User: The target is major sperm protein from Spiruromorpha: MTESSAFSTTSSMLPGGIPRPIDHTPDENEFQMTLIPMTRIIFMDEDIGIKPVTTSVTIHNDTVLVQAFKVKCTSNKMFTIRPSYGIIAPNEKKSIKITFNWKDVPKDDLHFISFYHIRINENTCNMQPREIFEKYKPEGVKRILCQFKNASGQPIHQPDPKPNTEIA

The starting nanobody is: EVKLVESGGGLVQPGGSLRLSCAASGFSVEYNEMGWYRQTPGKQRDLVADIESDGDIYYGDSVKGRFTISRDNTKNTVYLQMNSLKPEDTAVYYCARDEAGGYGTKKYWGQGTQVTVSS

This is the structural model for those sequences.
């Protein structure tokens, strides 16, 4: 299996392989719910860099437990996330709207959106999601790289000649 | 360098008011999740109030309706207006910036400002 073909997370190693934690770091656990899309979040529009561009990631809680989730981005000036915290019941799907609104369109595979979850149990069932994430370590993490395309699906910037993504 | 400086703490009687300020440098409060936390000796810091970059606001249950978080982007400052103060609000209050891209435990903290509510 090639680490760069189907899985963005392991291809971020240093050169001769520079490590970037695309999915999760070695001390973090794998995200246990389903994300759609799971490999790249693509902002595509002819007016990108001129008007806000919104895309969505769906979280599907295909676990048997109620989960708290948190969603963060690499740049709060460029991205708005709604909702950034919440509760998601077993078999529920939540749409996370992510809006890019910045005049300088970044290179592909530089910025990412991070998804975190923690199960709800008897100790946390009366807590708000922000409180839960303040007190407890995330039980799973997934980071998904962002790409920026014009209306015809072409990159806004020429791909960097480097083999891997850059993380700011 | 990221720096947060809290001020405005002090001694106040029950029922009184205080306004805390958090002056930020090295980053823009407008584009960051900012929060107020408090800590009593021997306990963990508790989240008091939080403001997202998009303006969404959270309050802890014990302060909802009495405290108001706000920010002034031109002064790069975050505020906590504390009304109807109670003895249980006595604590060191900290301003924090939550860093993007982490799992939510990586924060930049100020030095804290003491609030004492006593008759």
């Amino acid at each position: 299996m090639t680490e760069s073909s189907a899985f963005s997370t392991t291809s971020s190693m240093l050169p001769g392989g520079i490590p970037r934690p695309i999915d999760h770091t070695p001390d973090e656990n794998e995200f246990q719910m389903t994300l759609i899309p799971m490999t790249r979040i693509i902002f595509m529009d002819e007016d990108i860099g001129i008007k806000p561009v919104t895309t969505s990631v769906t979280i599907h809680n295909d676990t048997v437990l109620v989960q708290a989730f948190k969603v963060k981005c690499t740049s709060n000036k460029m991205f708005t996330i709604r909702p950034s915290y919440g509760i998601i019941a077993p078999n529920e799907k939540k749409s996370i709207k992510i809006t890019f609104n910045w005049k300088d369109v970044p290179k592909d595979d530089l910025h990412f959106i991070s998804f975190y979850h923690i199960r709800i149990n008897e100790n946390t069932c009366n807590m708000q999601p922000r409180e839960i994430f303040e007190k407890y370590k995330p039980e799973g993490v997934k980071r998904i790289l962002c790409q920026f395309k014009n209306a015809s699906g072409q990159p806004i910037h020429q791909p960097d000649p480097k083999p891997n993504t850059e993380i700011a | 360098e990221v720096k947060l400086v809290e001020s405005g703490g002090g001694l106040v009687q029950p029922g009184g008011s205080l306004r805390l300020s958090c002056a930020a440098s090295g980053f823009s409060v407008e584009y960051n999740e900012m929060g107020w936390y408090r800590q009593t000796p021997g306990k963990q810091r508790d989240l008091v109030a939080d403001i997202e970059s998009d303006g969404d606001i959270y309050y802890g249950d014990s302060v909802k309706g009495r405290f108001t978080i706000s920010r002034d982007n031109t002064k790069n400052t975050v505020y906590l207006q504390m009304n109807s103060l109670k003895p249980e609000d006595t604590a060191v209050y900290y301003c924090a910036r939550d860093e993007a891209g982490g799992y939510g435990t990586k924060k930049y903290w100020g030095q804290g400002t003491q609030v004492t509510v006593s008759s």

How does it sit?

Advisor: Nothing here is measured; the structures and all effects on binding are computed. Numbering runs sequentially along each chain, without an antibody scheme.

The binder presents acids to a basic surface: E33 and D98 pair with target K72, D54 with target R82, and D50, E52 and D56 with target R130. Binder Y31 rests against target N76 and K77, while binder Y37, Y58 and K107 meet the target helix bearing R130, E131 and E134. Each trial is compared with the template, the best design so far.

User: Would ordering E33→D, D54→N and G102→Y together give me a better binder?

Advisor: Yes, a far better one is predicted, and it becomes the template. In CDR1, D33 keeps the salt bridge to target K72. In CDR2, N54 trades its salt bridge with target R82 for packing and a backbone hydrogen bond there, and also bonds to the backbone of target I81. In CDR3, Y102 loses glycine's backbone bond to target Y116. This trial alone cannot apportion the credit.

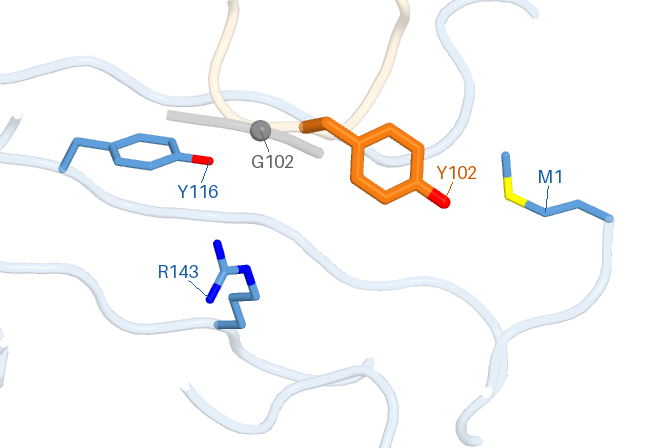
G102→Y near target M1, Y116 and R143, with the old residue gray, the new orange and the target's blue. Here and below, any dashes link polar atoms that lie close in one sampled model; the discussion ignores those that don't recur across predictions.

User: How does D33→K with G104→R change affinity?

Advisor: It probably lowers it sharply, by the prediction. D33 pairs with target K72 and G104 has no stable contact, but the variant cannot be placed reliably. Lysine facing lysine could repel, though neither replacement is tested alone.

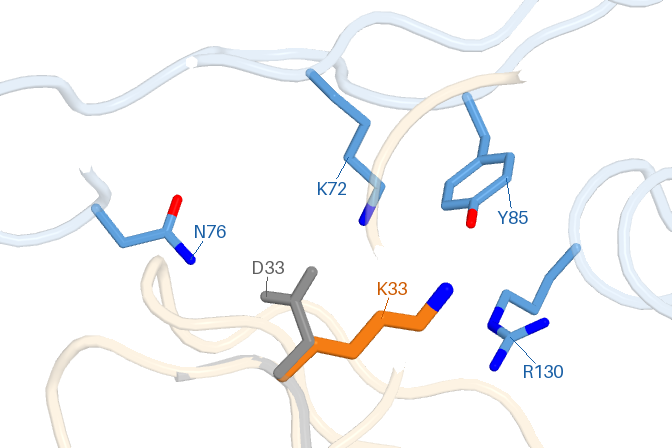
D33→K laid onto the earlier pose, near target K72, N76, Y85 and R130.

User: If Y59→W were built, would it beat the template?

Advisor: Probably not; it is predicted to fall short. The backbone of CDR2's Y59 hydrogen-bonds to target Q128, whereas W59 loses that bond and only grazes target E131. The larger ring may displace the backbone.

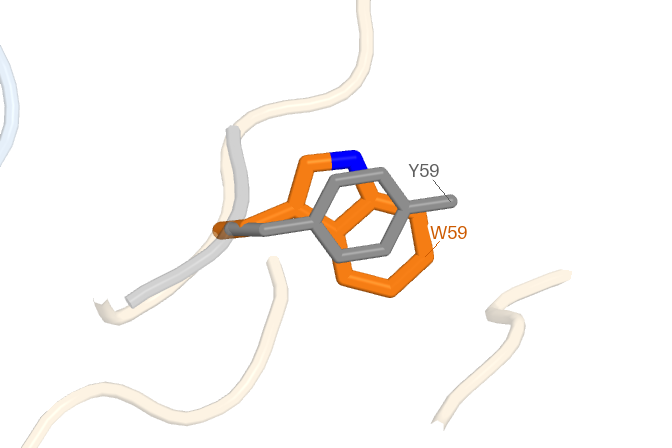
Y59→W, with no target residue near enough to draw.

User: True or false: N54→D would cost some binding.

Advisor: True, a large loss is predicted. D54 holds neither target I81 nor R82, and binder D56 switches from target R82 to R130. This isolated reversal supports N54's part in the first gain, plausibly because an amide can donate a hydrogen bond to a backbone carbonyl and aspartate cannot.

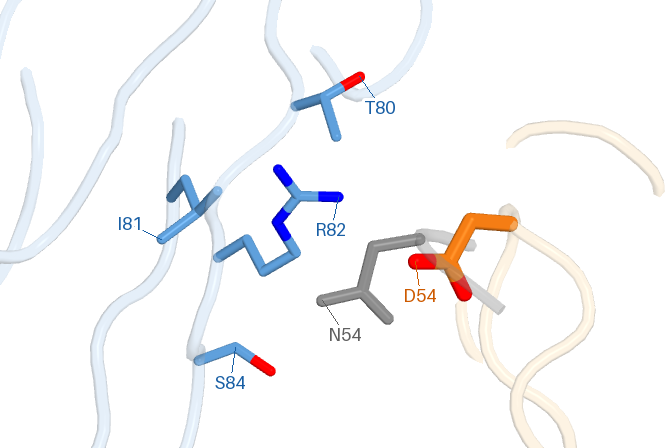
N54→D beside target T80, I81, R82 and S84.

User: Would N54→G give me a better binder?

Advisor: No, a much worse one is expected. Glycine keeps the backbone bond to target R82 but loses the packing there and the bond to target I81. Removing the acid is apparently not enough; the asparagine side chain itself seems to matter.

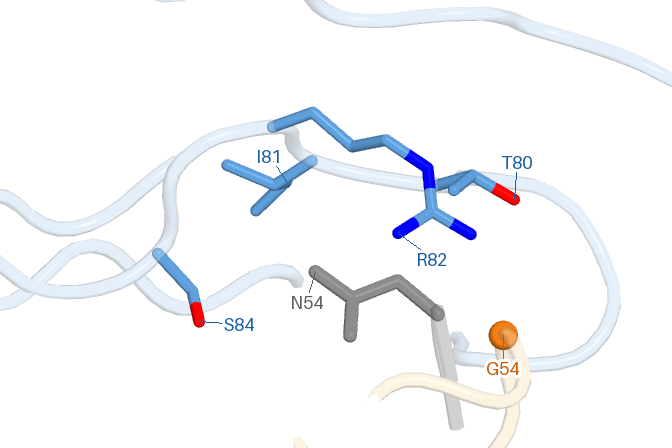
N54→G beside target T80, I81, R82 and S84.

User: What does Y102→R do to affinity?

Advisor: Predicted affinity is about unchanged, so the template stays. Y102 only brushes target K72 and Y116; R102 lies against target F112, while binder N54 stops packing against target R82. These shifts may offset each other.

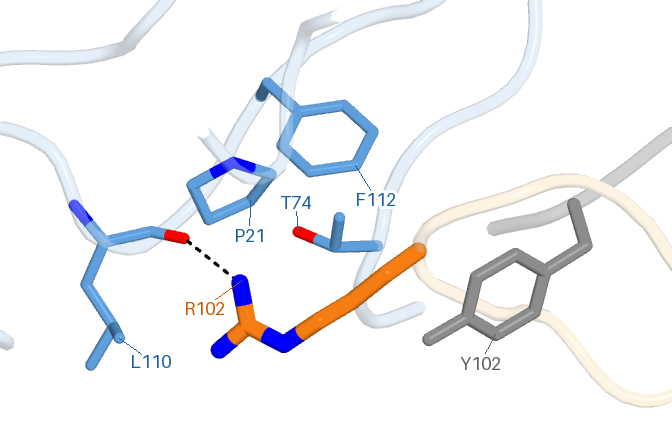
Y102→R near target P21, T74, L110 and F112, with the old binder laid onto the new pose.

User: Would a G104→E variant outdo the template?

Advisor: Most likely, yes: modelled binding improves, and E104 is carried forward. Neither residue holds a lasting contact from this CDR3 position. Elsewhere, binder K107 approaches the like-charged target R130, and binder N54 loses its packing against target R82. The contacts do not explain the gain.

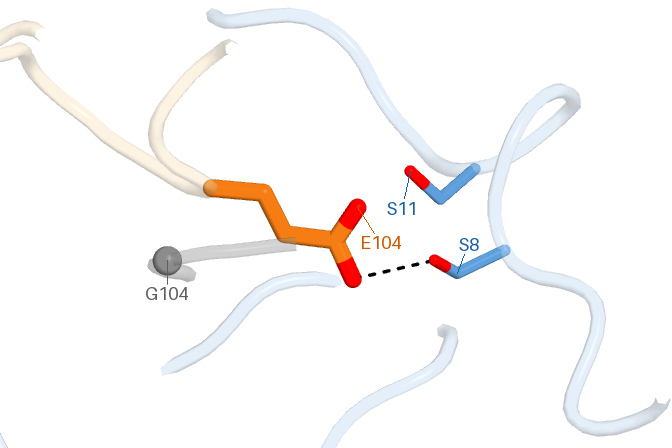
G104→E near target S8 and S11, with the old binder laid onto the new pose.

User: True or false: Y31→V with Y103→R would weaken binding.

Advisor: True, predicted binding drops. V31 retains tyrosine's contacts with target N76 and K77. In CDR3, Y103 lies against target T25 and R143. R103 keeps the first contact, adding a salt bridge to target E28 and bonds to the target backbone, but brings positive charge beside target R143, to which binder Y102 loses its backbone bond. Repulsion may contribute, though valine could too.

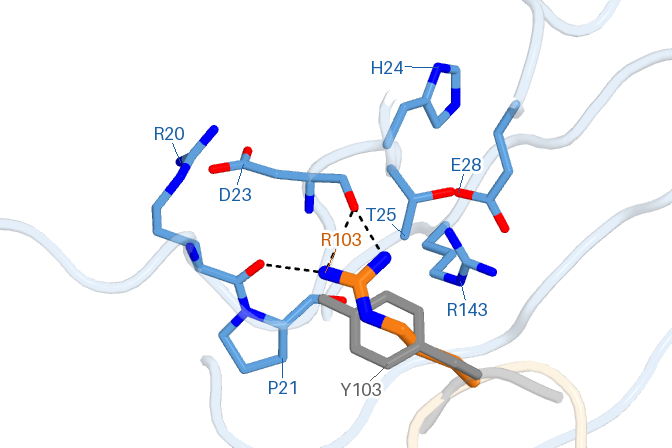
Y103→R among target R20, P21, D23, T25, E28 and R143.

User: Would ordering A100→V improve on what I have?

Advisor: No, an equivalent binder is predicted, and alanine stays. CDR3's A100 skims target C73, T74 and N76; valine settles against target T74, apparently adding little.

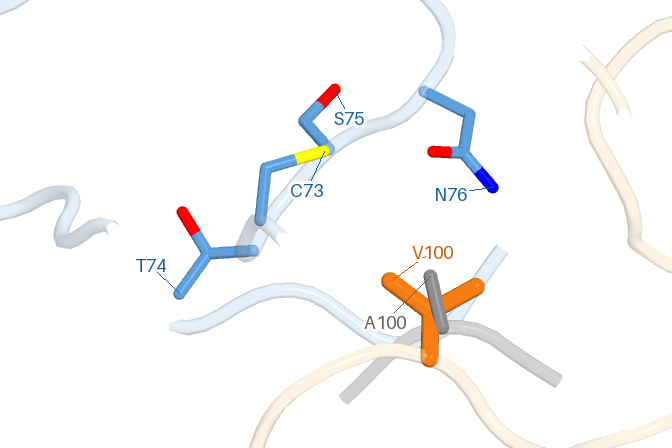
A100→V beside target C73, T74, S75 and N76.

User: How do Y31→Q, Y58→D and Y103→N together affect affinity?

Advisor: They are expected to lower it greatly. In the template, these tyrosines lie against target N76 and K77, Q128 and R130, and T25 and R143, respectively. The variant has no dependable placement. Lost aromatic surface is a plausible cause, but no single replacement can be blamed.

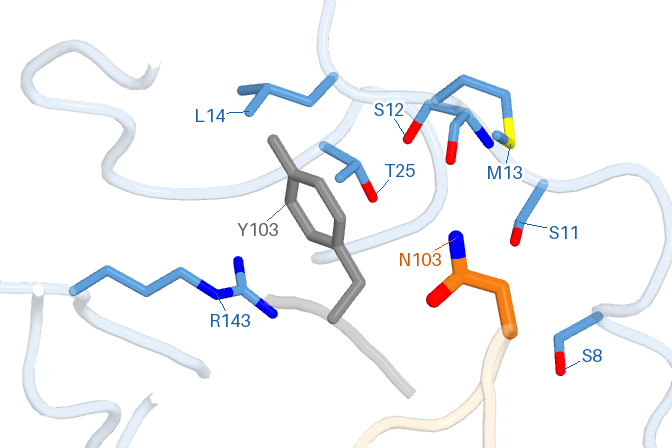
Y103→N laid onto the earlier pose, near target M13, L14, T25 and R143.

User: Assuming Y31→L were built, would it beat the template?

Advisor: Probably not; it is predicted to fall far short. Leucine keeps the backbone bond to target N76 and the contact with target K77, but no longer packs against the former. Since tyrosine and valine both do, shape may matter more here than hydrophobicity.

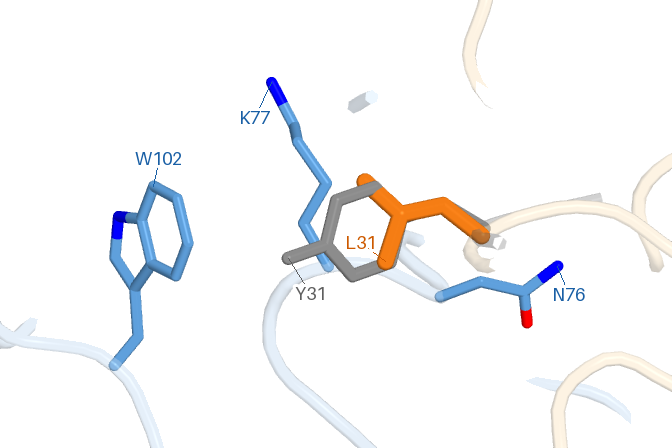
Y31→L beside target N76, K77 and W102.

User: True or false: D50→L with G55→P would cost binding.

Advisor: True, the computed loss is large. In CDR2, L50 forfeits the salt bridge to target R130, and binder Y37 and D98 lose their bonds to that arginine too. P55, like glycine, hardly reaches target R82. Leaving the arginine without these partners may be costly, though proline could also strain the loop.

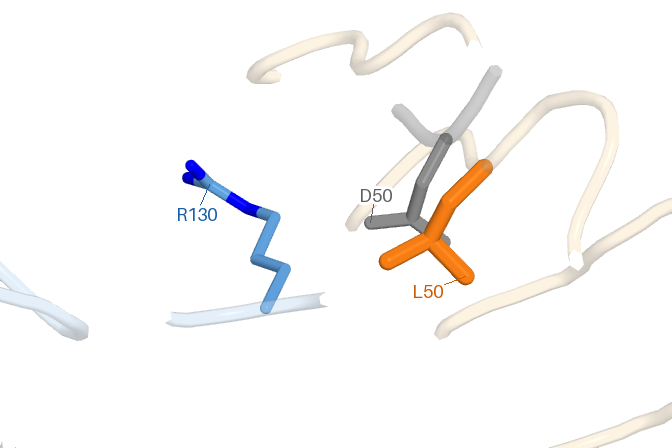
D50→L beside target R130.

User: Would D56→E, Y59→F and E104→Y give me a better binder?

Advisor: No, a worse one is predicted. E56 exchanges the salt bridge to target R82 for hydrogen bonds to target S84. F59 loses the backbone bond to target Q128, which binder Y58 and D61 also release. Y104, like glutamate, finds no stable partner. Their separate effects are unknown.

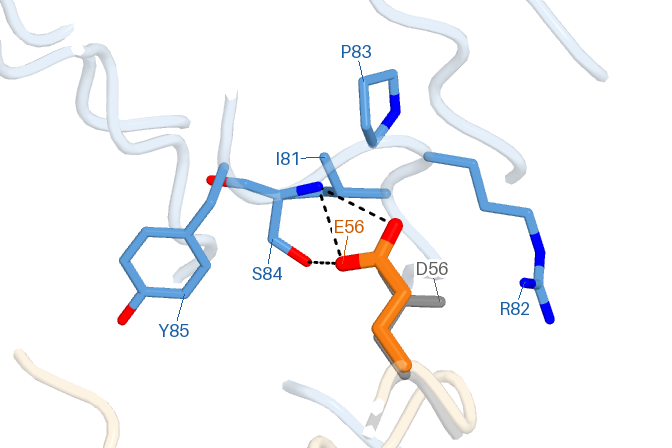
D56→E near target R82, S84 and Y85.

User: How does D50→E with Y103→V change affinity?

Advisor: It probably lowers it, as modelled. E50 still pairs with target R130, but binder E52 loses its salt bridges to target K72 and R130. V103 gives up tyrosine's packing against target T25 and R143. Either the longer acid or the missing ring could be responsible.

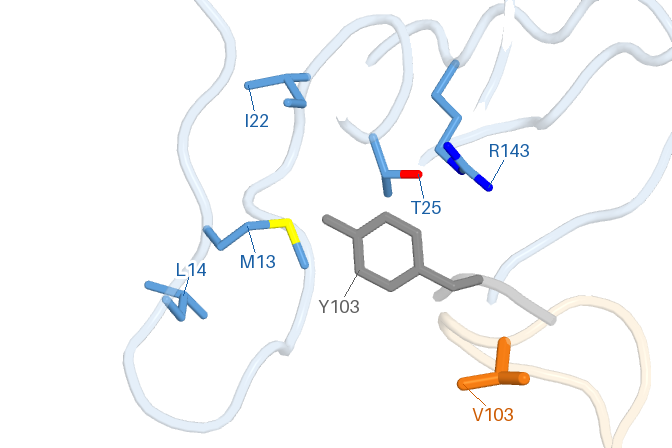
Y103→V near target I22, T25 and R143.

User: Would a variant with Y59→R and D98→E beat the template?

Advisor: Most likely, yes: predicted binding improves, and both replacements are kept. R59 preserves the backbone bond to target Q128. In CDR3, E98 loses aspartate's salt bridge to target R130, and Y102 its backbone bond to target R143. These contacts leave the improvement unexplained.

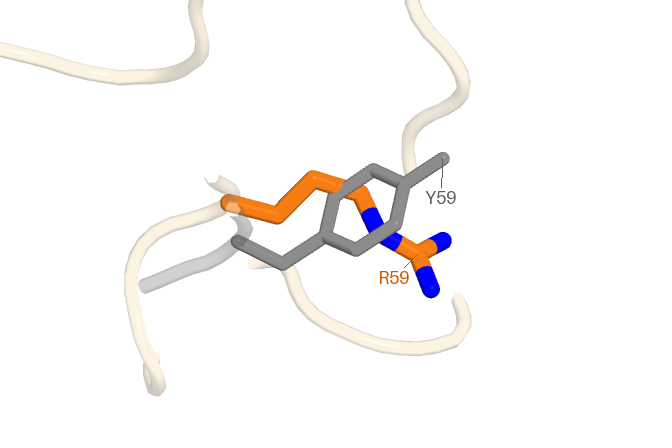
Y59→R, with no target residue near enough to draw.

User: Which design is best overall?

Advisor: The one carrying E33→D, D54→N, Y59→R, D98→E, G102→Y and G104→E, predicted to bind far better than the start, with a confidently modelled interface: EVKLVESGGGLVQPGGSLRLSCAASGFSVEYNDMGWYRQTPGKQRDLVADIESNGDIYRGDSVKGRFTISRDNTKNTVYLQMNSLKPEDTAVYYCAREEAGYYETKKYWGQGTQVTVSS

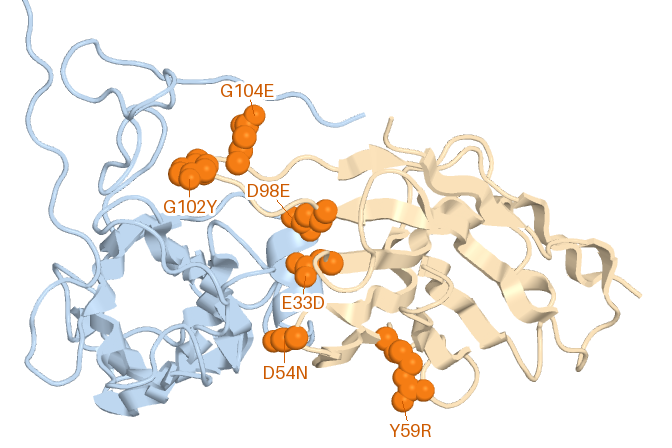
The final complex, with the target pale blue, the binder pale orange and side chains differing from the start as orange spheres.

User: What does this target want from a binder?

Advisor: The predictions favor acids facing its basic residues: binder D33 and E52 at target K72, binder D50 at target R130, and binder D56 at target R82. At binder position 54, however, they favor asparagine, which bonds to the backbone of target I81.

They also favor binder tyrosines: Y31 against target N76 and K77, Y37 and Y58 along the target helix, and Y103 against target I22, T25 and R143, though only Y31 is tested alone. Binder position 59 does best with residues that keep the backbone bond to target Q128. Positions 100 and 102 tolerate the alternatives tried, and glutamate is favored at 104 for unclear reasons.

The predictions argue against aspartate or glycine at 54, leucine at 31 and tryptophan at 59. Less certainly, since these come from combined trials, they discourage removing the acids at 33 and 50 or the ring at 103.